The surface this binder covers is a largely helical patch, edged by strand, on a bacterial YCII-related domain-containing protein. The binder is a nanobody, with three loops (CDR1, CDR2 and CDR3) carried on a framework.

Target sequence: MILYSAYFKTVNKALDEEIRQAHLDYIYKLMDDGVIVAKGPFTDHSGGLIIYKASDFEEASGYVMQDPVCLHGSRTVEIKEWKSSLEV

Starting nanobody: EVQLVESGGGVVQPGGSLRLSCAASGSILNAFQMAWYRQAPGKQRELVALIDRGGNTESADSVKGRFTISRVNAKDTVYLQMNSLRPEDTALYYCYMVLISGGRLFQYWGQGTLVTVSS

The predicted pose of the binder on its target:
Amino acid sequence: MILYSAYFKTVNKALDEEIRQAHLDYIYKLMDDGVIVAKGPFTDHSGGLIIYKASDFEEASGYVMQDPVCLHGSRTVEIKEWKSSLEV
Amino acid sequence: EVQLVESGGGVVQPGGSLRLSCAASGSILNAFQMAWYRQAPGKQRELVALIDRGGNTESADSVKGRFTISRVNAKDTVYLQMNSLRPEDTALYYCYMVLISGGRLFQYWGQGTLVTVSS
């Protein structure tokens, strides 16, 4: 199915830590809504990957850009439409 | 490629007003999101106000009721009207734009315009 990958890179570690709980609250809400189907930090602490279920790139971008880490600018992000083997 | 150029910064007394402008080198009609950020000396860059493609706006709590973001698509320009300015509003103000094109997200920053609020 078509999913959306968001590749996050942390560019302000101090700010990212300050807003970490707000970010997690947002992520868990989207997981409860069935929008986020997978998430996790990279083991090198450079950032993380989150996989979104959305109808199109614009809807996915809306979910991504409302994340506190994007709103406050603690991370940069790249979004790709992903033709996945997953069915969720 | 889009370039963003801020202007309208300056020195103003507390309680004064300024209007910042951000001129884009390309069309802003389909910009997904435009925003103003600010960075005071020794502080982290923070969101001030944003406006989405539908014209919906949000502002930081610290500026609500005092600052208004707007966009004029025909001029490819975004504005920040700053009223009732306070010394804590002293910062370098940056314009920011998010464009979605060809299934890709592009982010553009201006170089900033300085606002100083002092007696």

Residues are numbered sequentially along each chain, not by an antibody scheme. Every swap is in the binder, and the residues it touches belong to the target. All structures and all gains or losses in binding are computed predictions, unconfirmed by measurement.

## Variant 1

Problem: CDR2's Leu50 grazes target Leu71, while CDR3's Leu105 rests against Phe57, Met65 and Ile79. What does L50F + L105R do to the starting design?

Solution: The pair is predicted to be very harmful, and no reliable pose emerges. A charge on that hydrophobic patch is a plausible cause, though the bulkier Phe50 may contribute.

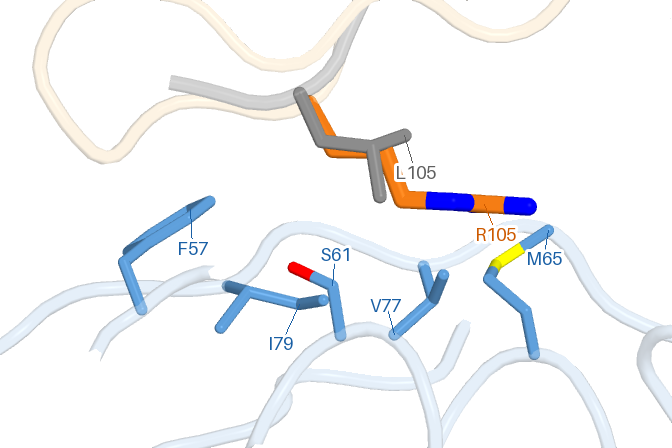
L105R, laid onto the earlier design's pose near target Phe57, Met65 and Ile79, with the old side chain gray, the new one orange and target residues blue. Throughout, dashed lines are the polar contacts of just the one model drawn; the text counts only contacts that most of the models share.

## Variant 2

Problem: Arg53 in CDR2 forms a salt bridge with target Glu58, and Gly103 in CDR3 only brushes Phe57 and Ile79. How does R53K + G103R fare?

Solution: Predicted to be helpful, it becomes the best design so far. Lys53 keeps the bridge, while Arg103 lies against Phe57 and Glu81 and pairs with the latter's charge. This added reach may explain the gain, but neither swap is tested alone.

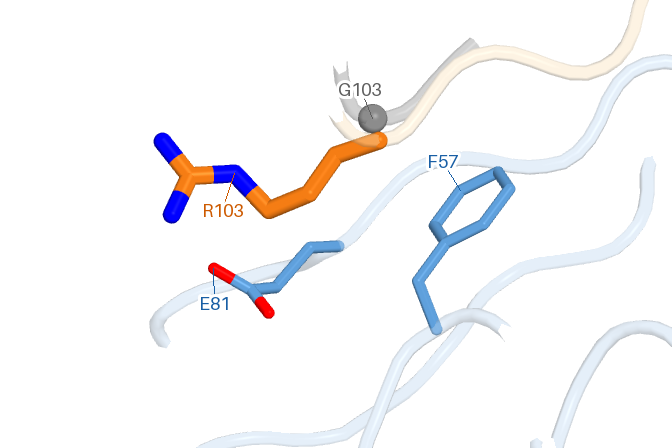
G103R with target Phe57 and Glu81.

## Variant 3

Problem: In CDR3, Ile100 now contacts target Phe57, Glu58 and Ser61, and Leu105 covers Phe57, Met65 and Ile79. What follows from I100V + L105V?

Solution: The change is predicted to be severely harmful, leaving the binder's placement uncertain. Shortening both side chains may leave too little hydrophobic contact around Phe57.

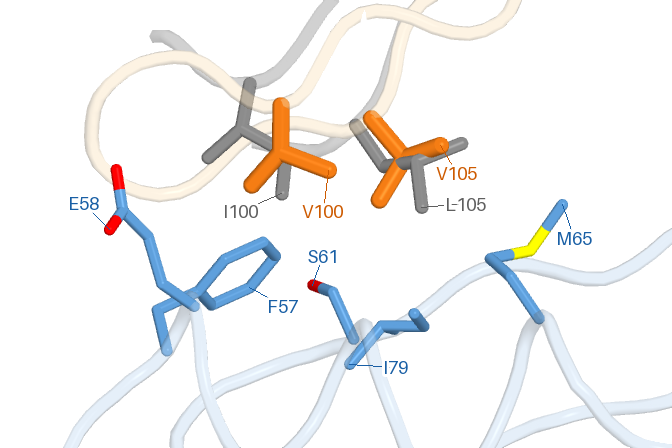
I100V + L105V with target Phe57, Glu58, Ser61, Met65 and Ile79.

## Variant 4

Problem: Ile100 meets target Phe57, Glu58 and Ser61, whereas Arg104, also in CDR3, hardly reaches Phe57. What about I100L + R104N?

Solution: This variant is predicted to be harmful. Asn104 stays marginal, and Leu100 keeps Glu58 and Ser61 but loses Phe57. Leucine branches farther from the backbone than isoleucine, which may fit less well beside the ring.

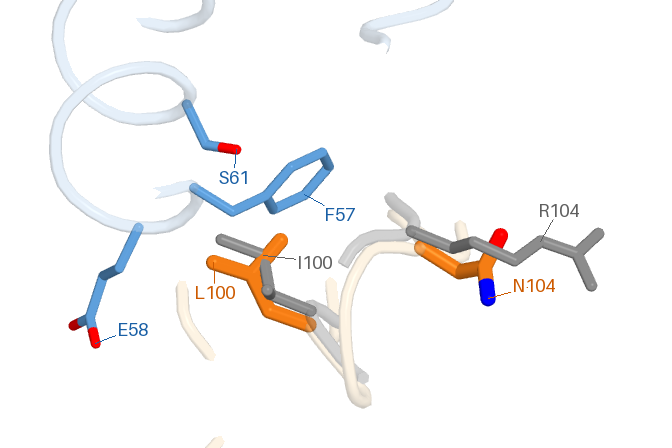
I100L + R104N with target Phe57, Glu58 and Ser61.

## Variant 5

Problem: Arg103 lies along target Phe57 and bridges to Glu81, and Leu105 sits on the hydrophobic patch. What is the effect of R103I + L105F?

Solution: The swaps are predicted to be highly harmful, with no dependable pose. Isoleucine offers Glu81 no polar partner, and phenylalanine may be too bulky at 105.

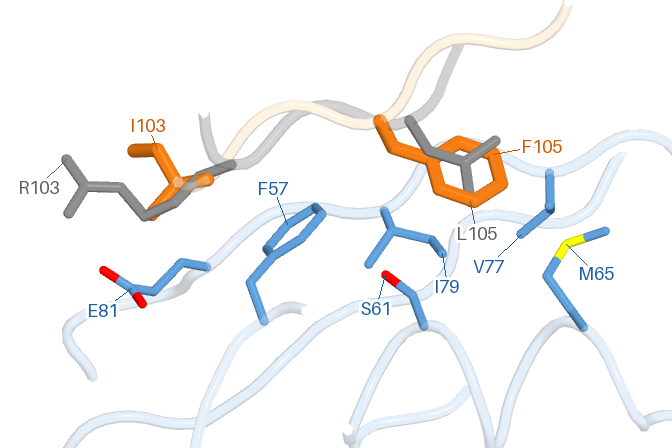
R103I + L105F with target Phe57, Met65, Ile79 and Glu81.

## Variant 6

Problem: Arg103 engages target Phe57 and Glu81, while Arg104 skims Phe57. How does R103Q + R104Q compare?

Solution: It is predicted to be harmless, with no real gain, so the arginines stay. Gln103 still touches Phe57 and Glu81 without a salt bridge, Gln104 remains peripheral, and binder Ile100 loses Ser61. A long polar side chain at 103 may matter more than its charge.

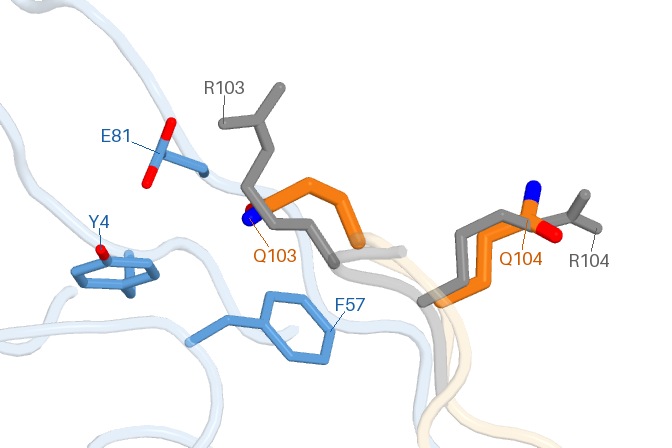
R103Q + R104Q with target Tyr4, Phe57 and Glu81.

## Variant 7

Problem: CDR1's Gln33 lightly touches target Met65 and Leu71, and Leu105 spans Phe57, Met65 and Ile79. What comes of Q33M + L105V?

Solution: Together they are predicted to be harmful. Met33 settles against Leu71, but Val105 reaches only Phe57 and Met65. The shorter side chain at 105, the lost amide at 33, or both may outweigh the new contact.

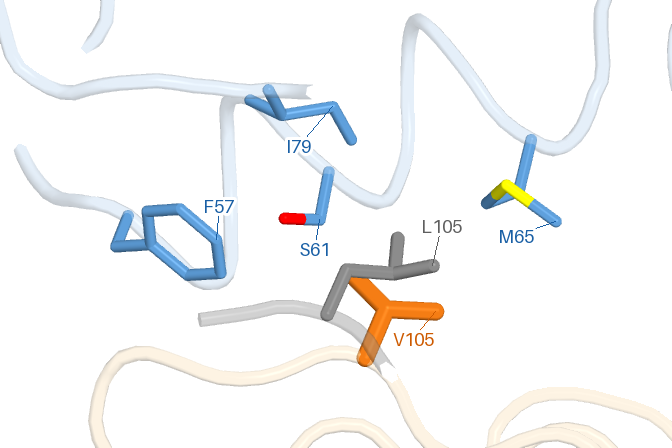
L105V with target Phe57, Ser61, Met65 and Ile79.

## Variant 8

Problem: Ile100 and Leu105 both lean on target Phe57, with Ile100 also on Glu58 and Ser61, and Leu105 on Met65 and Ile79. Does I100V + L105F suit this surface?

Solution: The combination is predicted to be harmful, and its pose is unresolved. A ring at 105 may fit poorly, although the valine's share is unknown.

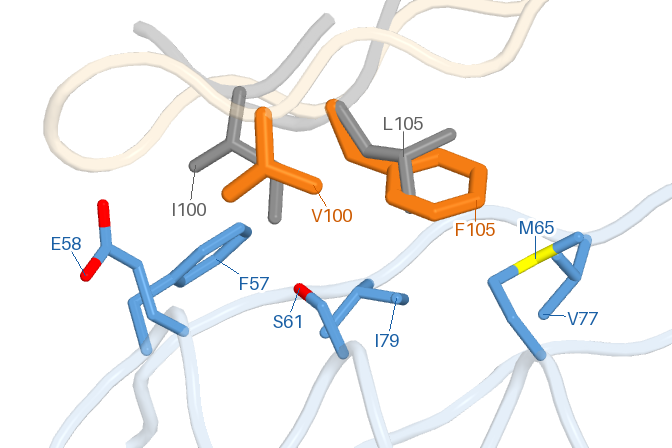
I100V + L105F with target Phe57, Glu58, Met65 and Ile79.

## Variant 9

Problem: Tyr96, at the base of CDR3, grazes target Met65, and Arg103 contacts Phe57 and Glu81. What does Y96I + R103H do?

Solution: It is predicted to be very harmful and cannot be placed reliably. Histidine may lack the flexible reach of arginine or glutamine, or Tyr96 may help support the loop.

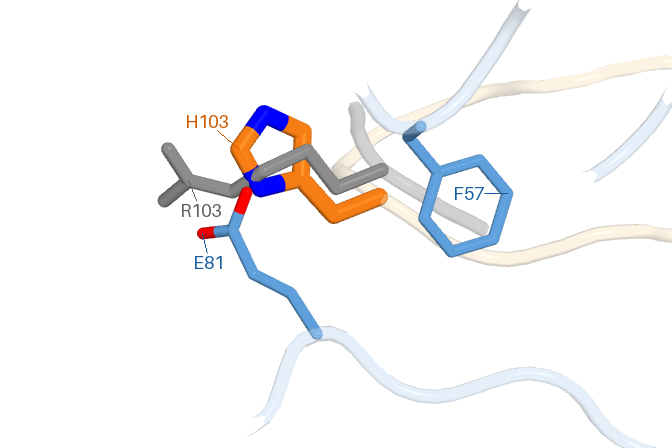
R103H with target Phe57 and Glu81.

## Variant 10

Problem: CDR1's Phe32 lies across target Glu58, Ser61, Gly62 and Met65, and Leu105 covers the adjoining hydrophobic patch. How does F32N + L105S fare?

Solution: These swaps are predicted to be strongly harmful, and no clear binding mode remains. Small polar side chains probably cannot replace the nonpolar surface removed.

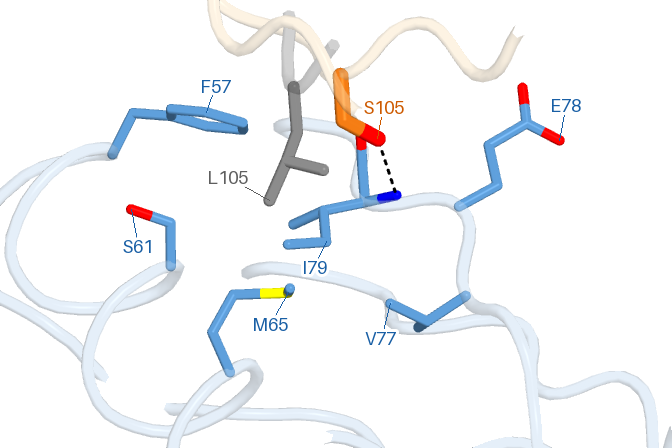
L105S with target Phe57, Met65 and Ile79.

## Variant 11

Problem: Leu50 only brushes target Leu71, as Arg104 does Phe57. What happens with L50W + R104L?

Solution: The variant is predicted to be harmful. Trp50 gains contact with Gln66, and Leu104 stays at the margin. The contacts do not explain the loss.

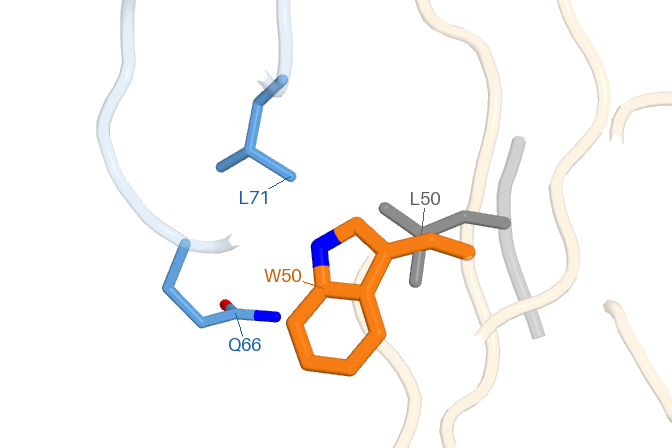
L50W with target Gln66 and Leu71.

## Variant 12

Problem: Tyr96 and Val98 in CDR3 each make glancing contact with target Met65. What about Y96V + V98W?

Solution: The pair is predicted to be severely harmful, yielding no trustworthy pose. Tryptophan may crowd Met65, and removing the tyrosine may unsettle the loop's base.

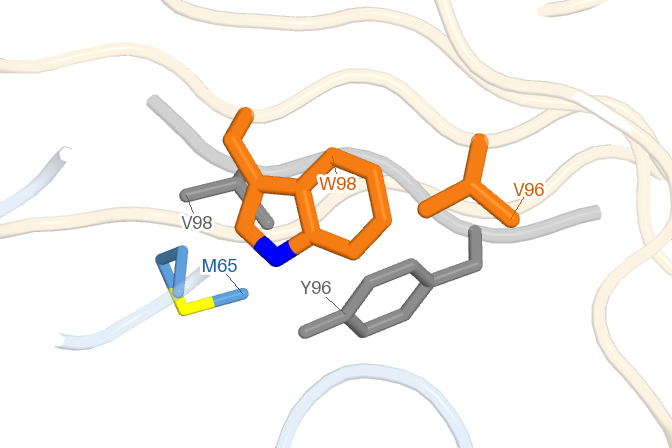
Y96V + V98W with target Met65.

## Variant 13

Problem: Phe32 covers target Glu58, Ser61, Gly62 and Met65, and Ile100 meets Phe57, Glu58 and Ser61. What follows from F32L + I100V?

Solution: Predicted to be very helpful, this becomes the best design so far. Leu32 keeps Ser61 and Gly62, and Val100 keeps Phe57 and Glu58. Binder Gln33 now rests on Met65 and hydrogen-bonds to its backbone, Val98 also closes on Met65, and Leu105 lets go of Phe57.

Smaller hydrophobic side chains may let the loops settle closer to the helix. Neither swap earns the credit alone, and the earlier losses with I100V, both alongside a swap at 105, suggest that its effect depends on its neighbours.

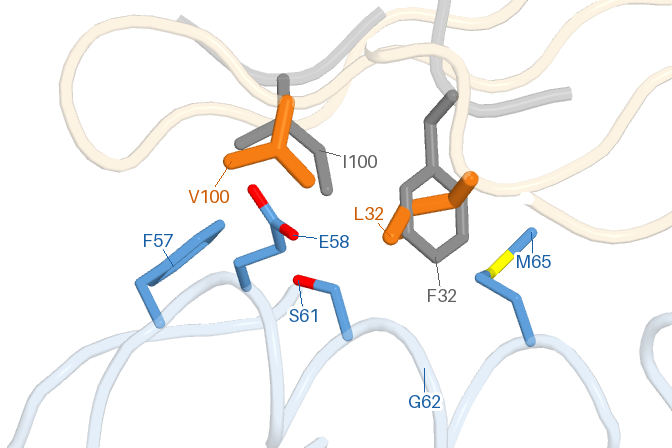
F32L + I100V with target Phe57, Glu58, Ser61, Gly62 and Met65.

## Variant 14

Problem: In this new design, Leu105 rests on target Met65, which CDR3's Gln107 only skims. How does L105V + Q107E compare?

Solution: It is predicted to be harmful, even though Val105 touches both Phe57 and Met65 and Glu107 stays marginal. The contacts give no clear reason, but an added negative charge may be unwelcome on a surface bearing glutamates.

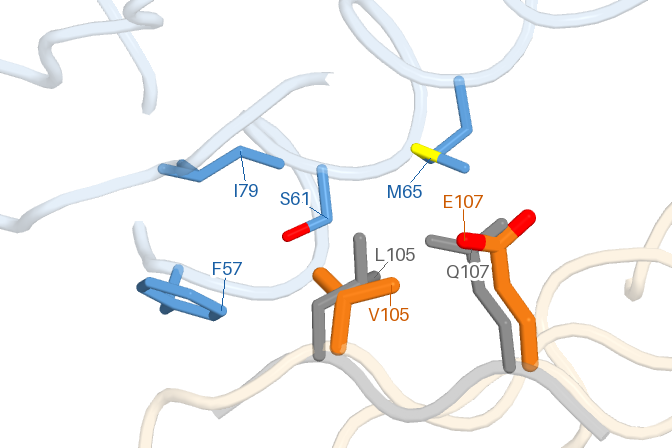
L105V + Q107E with target Phe57, Ser61, Met65 and Ile79.

## Variant 15

Problem: Gln33 lies against target Met65 and hydrogen-bonds to its backbone, while CDR3's Gly102 has no lasting contact. What does Q33M + G102S do?

Solution: The swaps are predicted to be harmful. Met33 shifts to Leu71, which framework Tyr37 now also leans on, and Ser102 stays clear of the target. Losing the amide's hydrogen bond is a likely cost, though replacing glycine could also strain the loop.

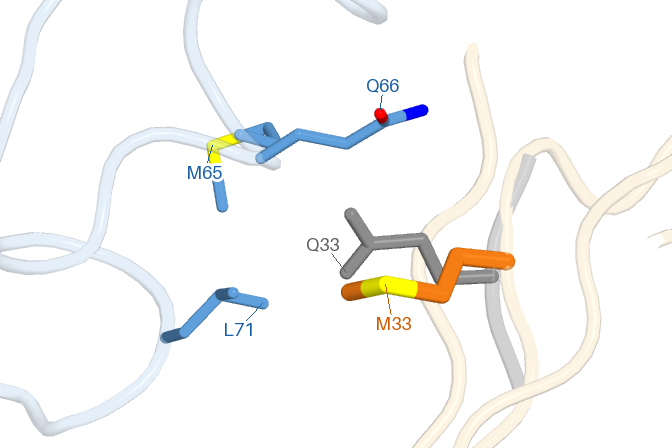
Q33M with target Met65, Gln66 and Leu71.

## Variant 16

Problem: Ser101 in CDR3 has no stable partner, and Arg104 hardly meets target Phe57. What comes of S101R + R104Q?

Solution: The change is predicted to be harmless but brings no advantage, and it is not kept. Arg101 finds no partner either, and Gln104 only brushes Phe57, so both positions probably face mostly solvent.

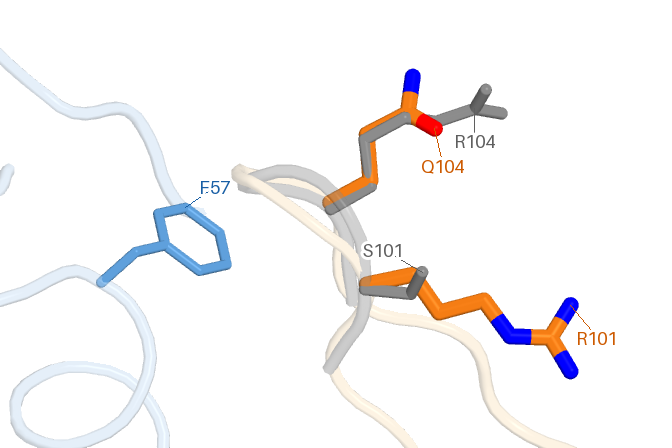
S101R + R104Q with target Phe57.

## Variant 17

Problem: Val98 and Leu105 both press against target Met65. How does V98T + L105N fare?

Solution: This pair is predicted to be highly harmful, and the modelled placement is unreliable. The side chains stay similar in size but turn polar, which probably suits the methionine poorly.

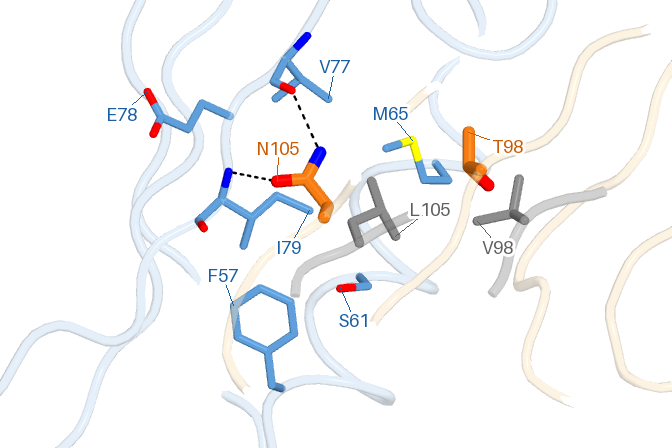
V98T + L105N with target Phe57, Met65 and Ile79.

## Variant 18

Problem: Leu32 sits on target Ser61 and Gly62, and Lys53 forms the salt bridge with Glu58. What is the effect of L32S + K53Y?

Solution: It is predicted to be very harmful, with no convincing pose. Serine gives up hydrophobic cover and tyrosine gives up the charge, and either loss could be responsible.

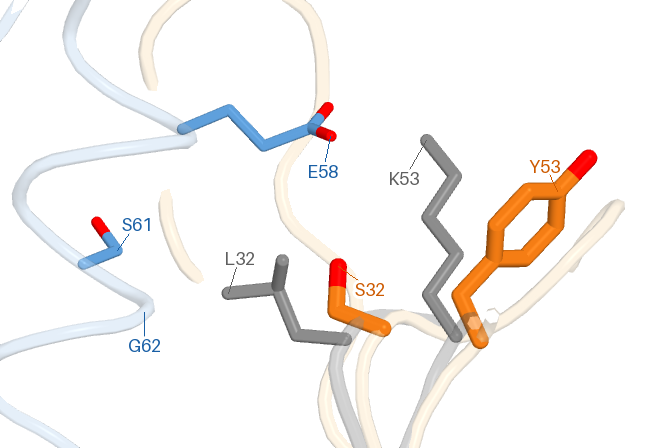
L32S + K53Y, laid onto the earlier design's pose, with target Glu58, Ser61 and Gly62.

## The final design

The best overall is variant 13, carrying F32L + R53K + I100V + G103R. It is predicted to bind far better than the start, with moderate confidence in the modelled interface.

Final sequence: EVQLVESGGGVVQPGGSLRLSCAASGSILNALQMAWYRQAPGKQRELVALIDKGGNTESADSVKGRFTISRVNAKDTVYLQMNSLRPEDTALYYCYMVLVSGRRLFQYWGQGTLVTVSS

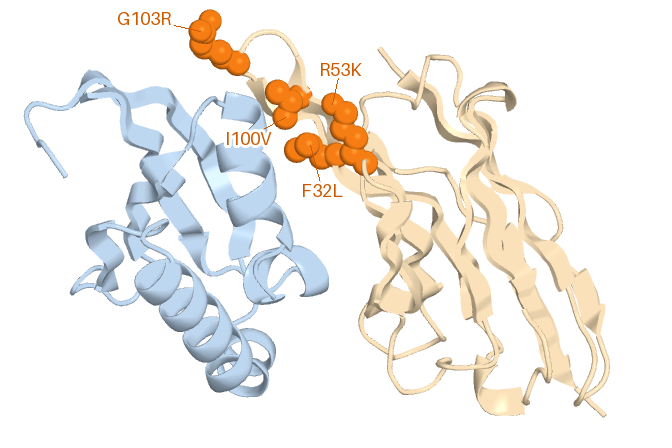
The whole final complex, with the target pale blue, the binder pale orange and the side chains that differ from the start as orange spheres.

## What this target wants

The predictions favor compact hydrophobic side chains along the target helix from Phe57 to Met65: binder Leu32 on Ser61 and Gly62, Val100 on Phe57 and Glu58, and Val98 and Leu105 on Met65. Every variant replacing Leu105 fares worse, though each carries another swap too.

Around this core, they favor a glutamine at binder position 33 for the Met65 backbone, a positive charge at 53 for Glu58, and a long polar side chain at 103, arginine or glutamine, for Phe57 and Glu81. The framework completes the modelled interface, with Tyr37 hydrogen-bonding to the backbone of target Leu71, Gln44 to Asn12, and Leu47 resting on His72. Binder positions 101 and 104 appear more forgiving.

As far as paired swaps can show, the changes to avoid are polar residues at 32, 98 or 105, aromatic bulk at 50, 98 or 105, and the loss of Tyr96. An extra contact alone is no assurance of stronger predicted binding.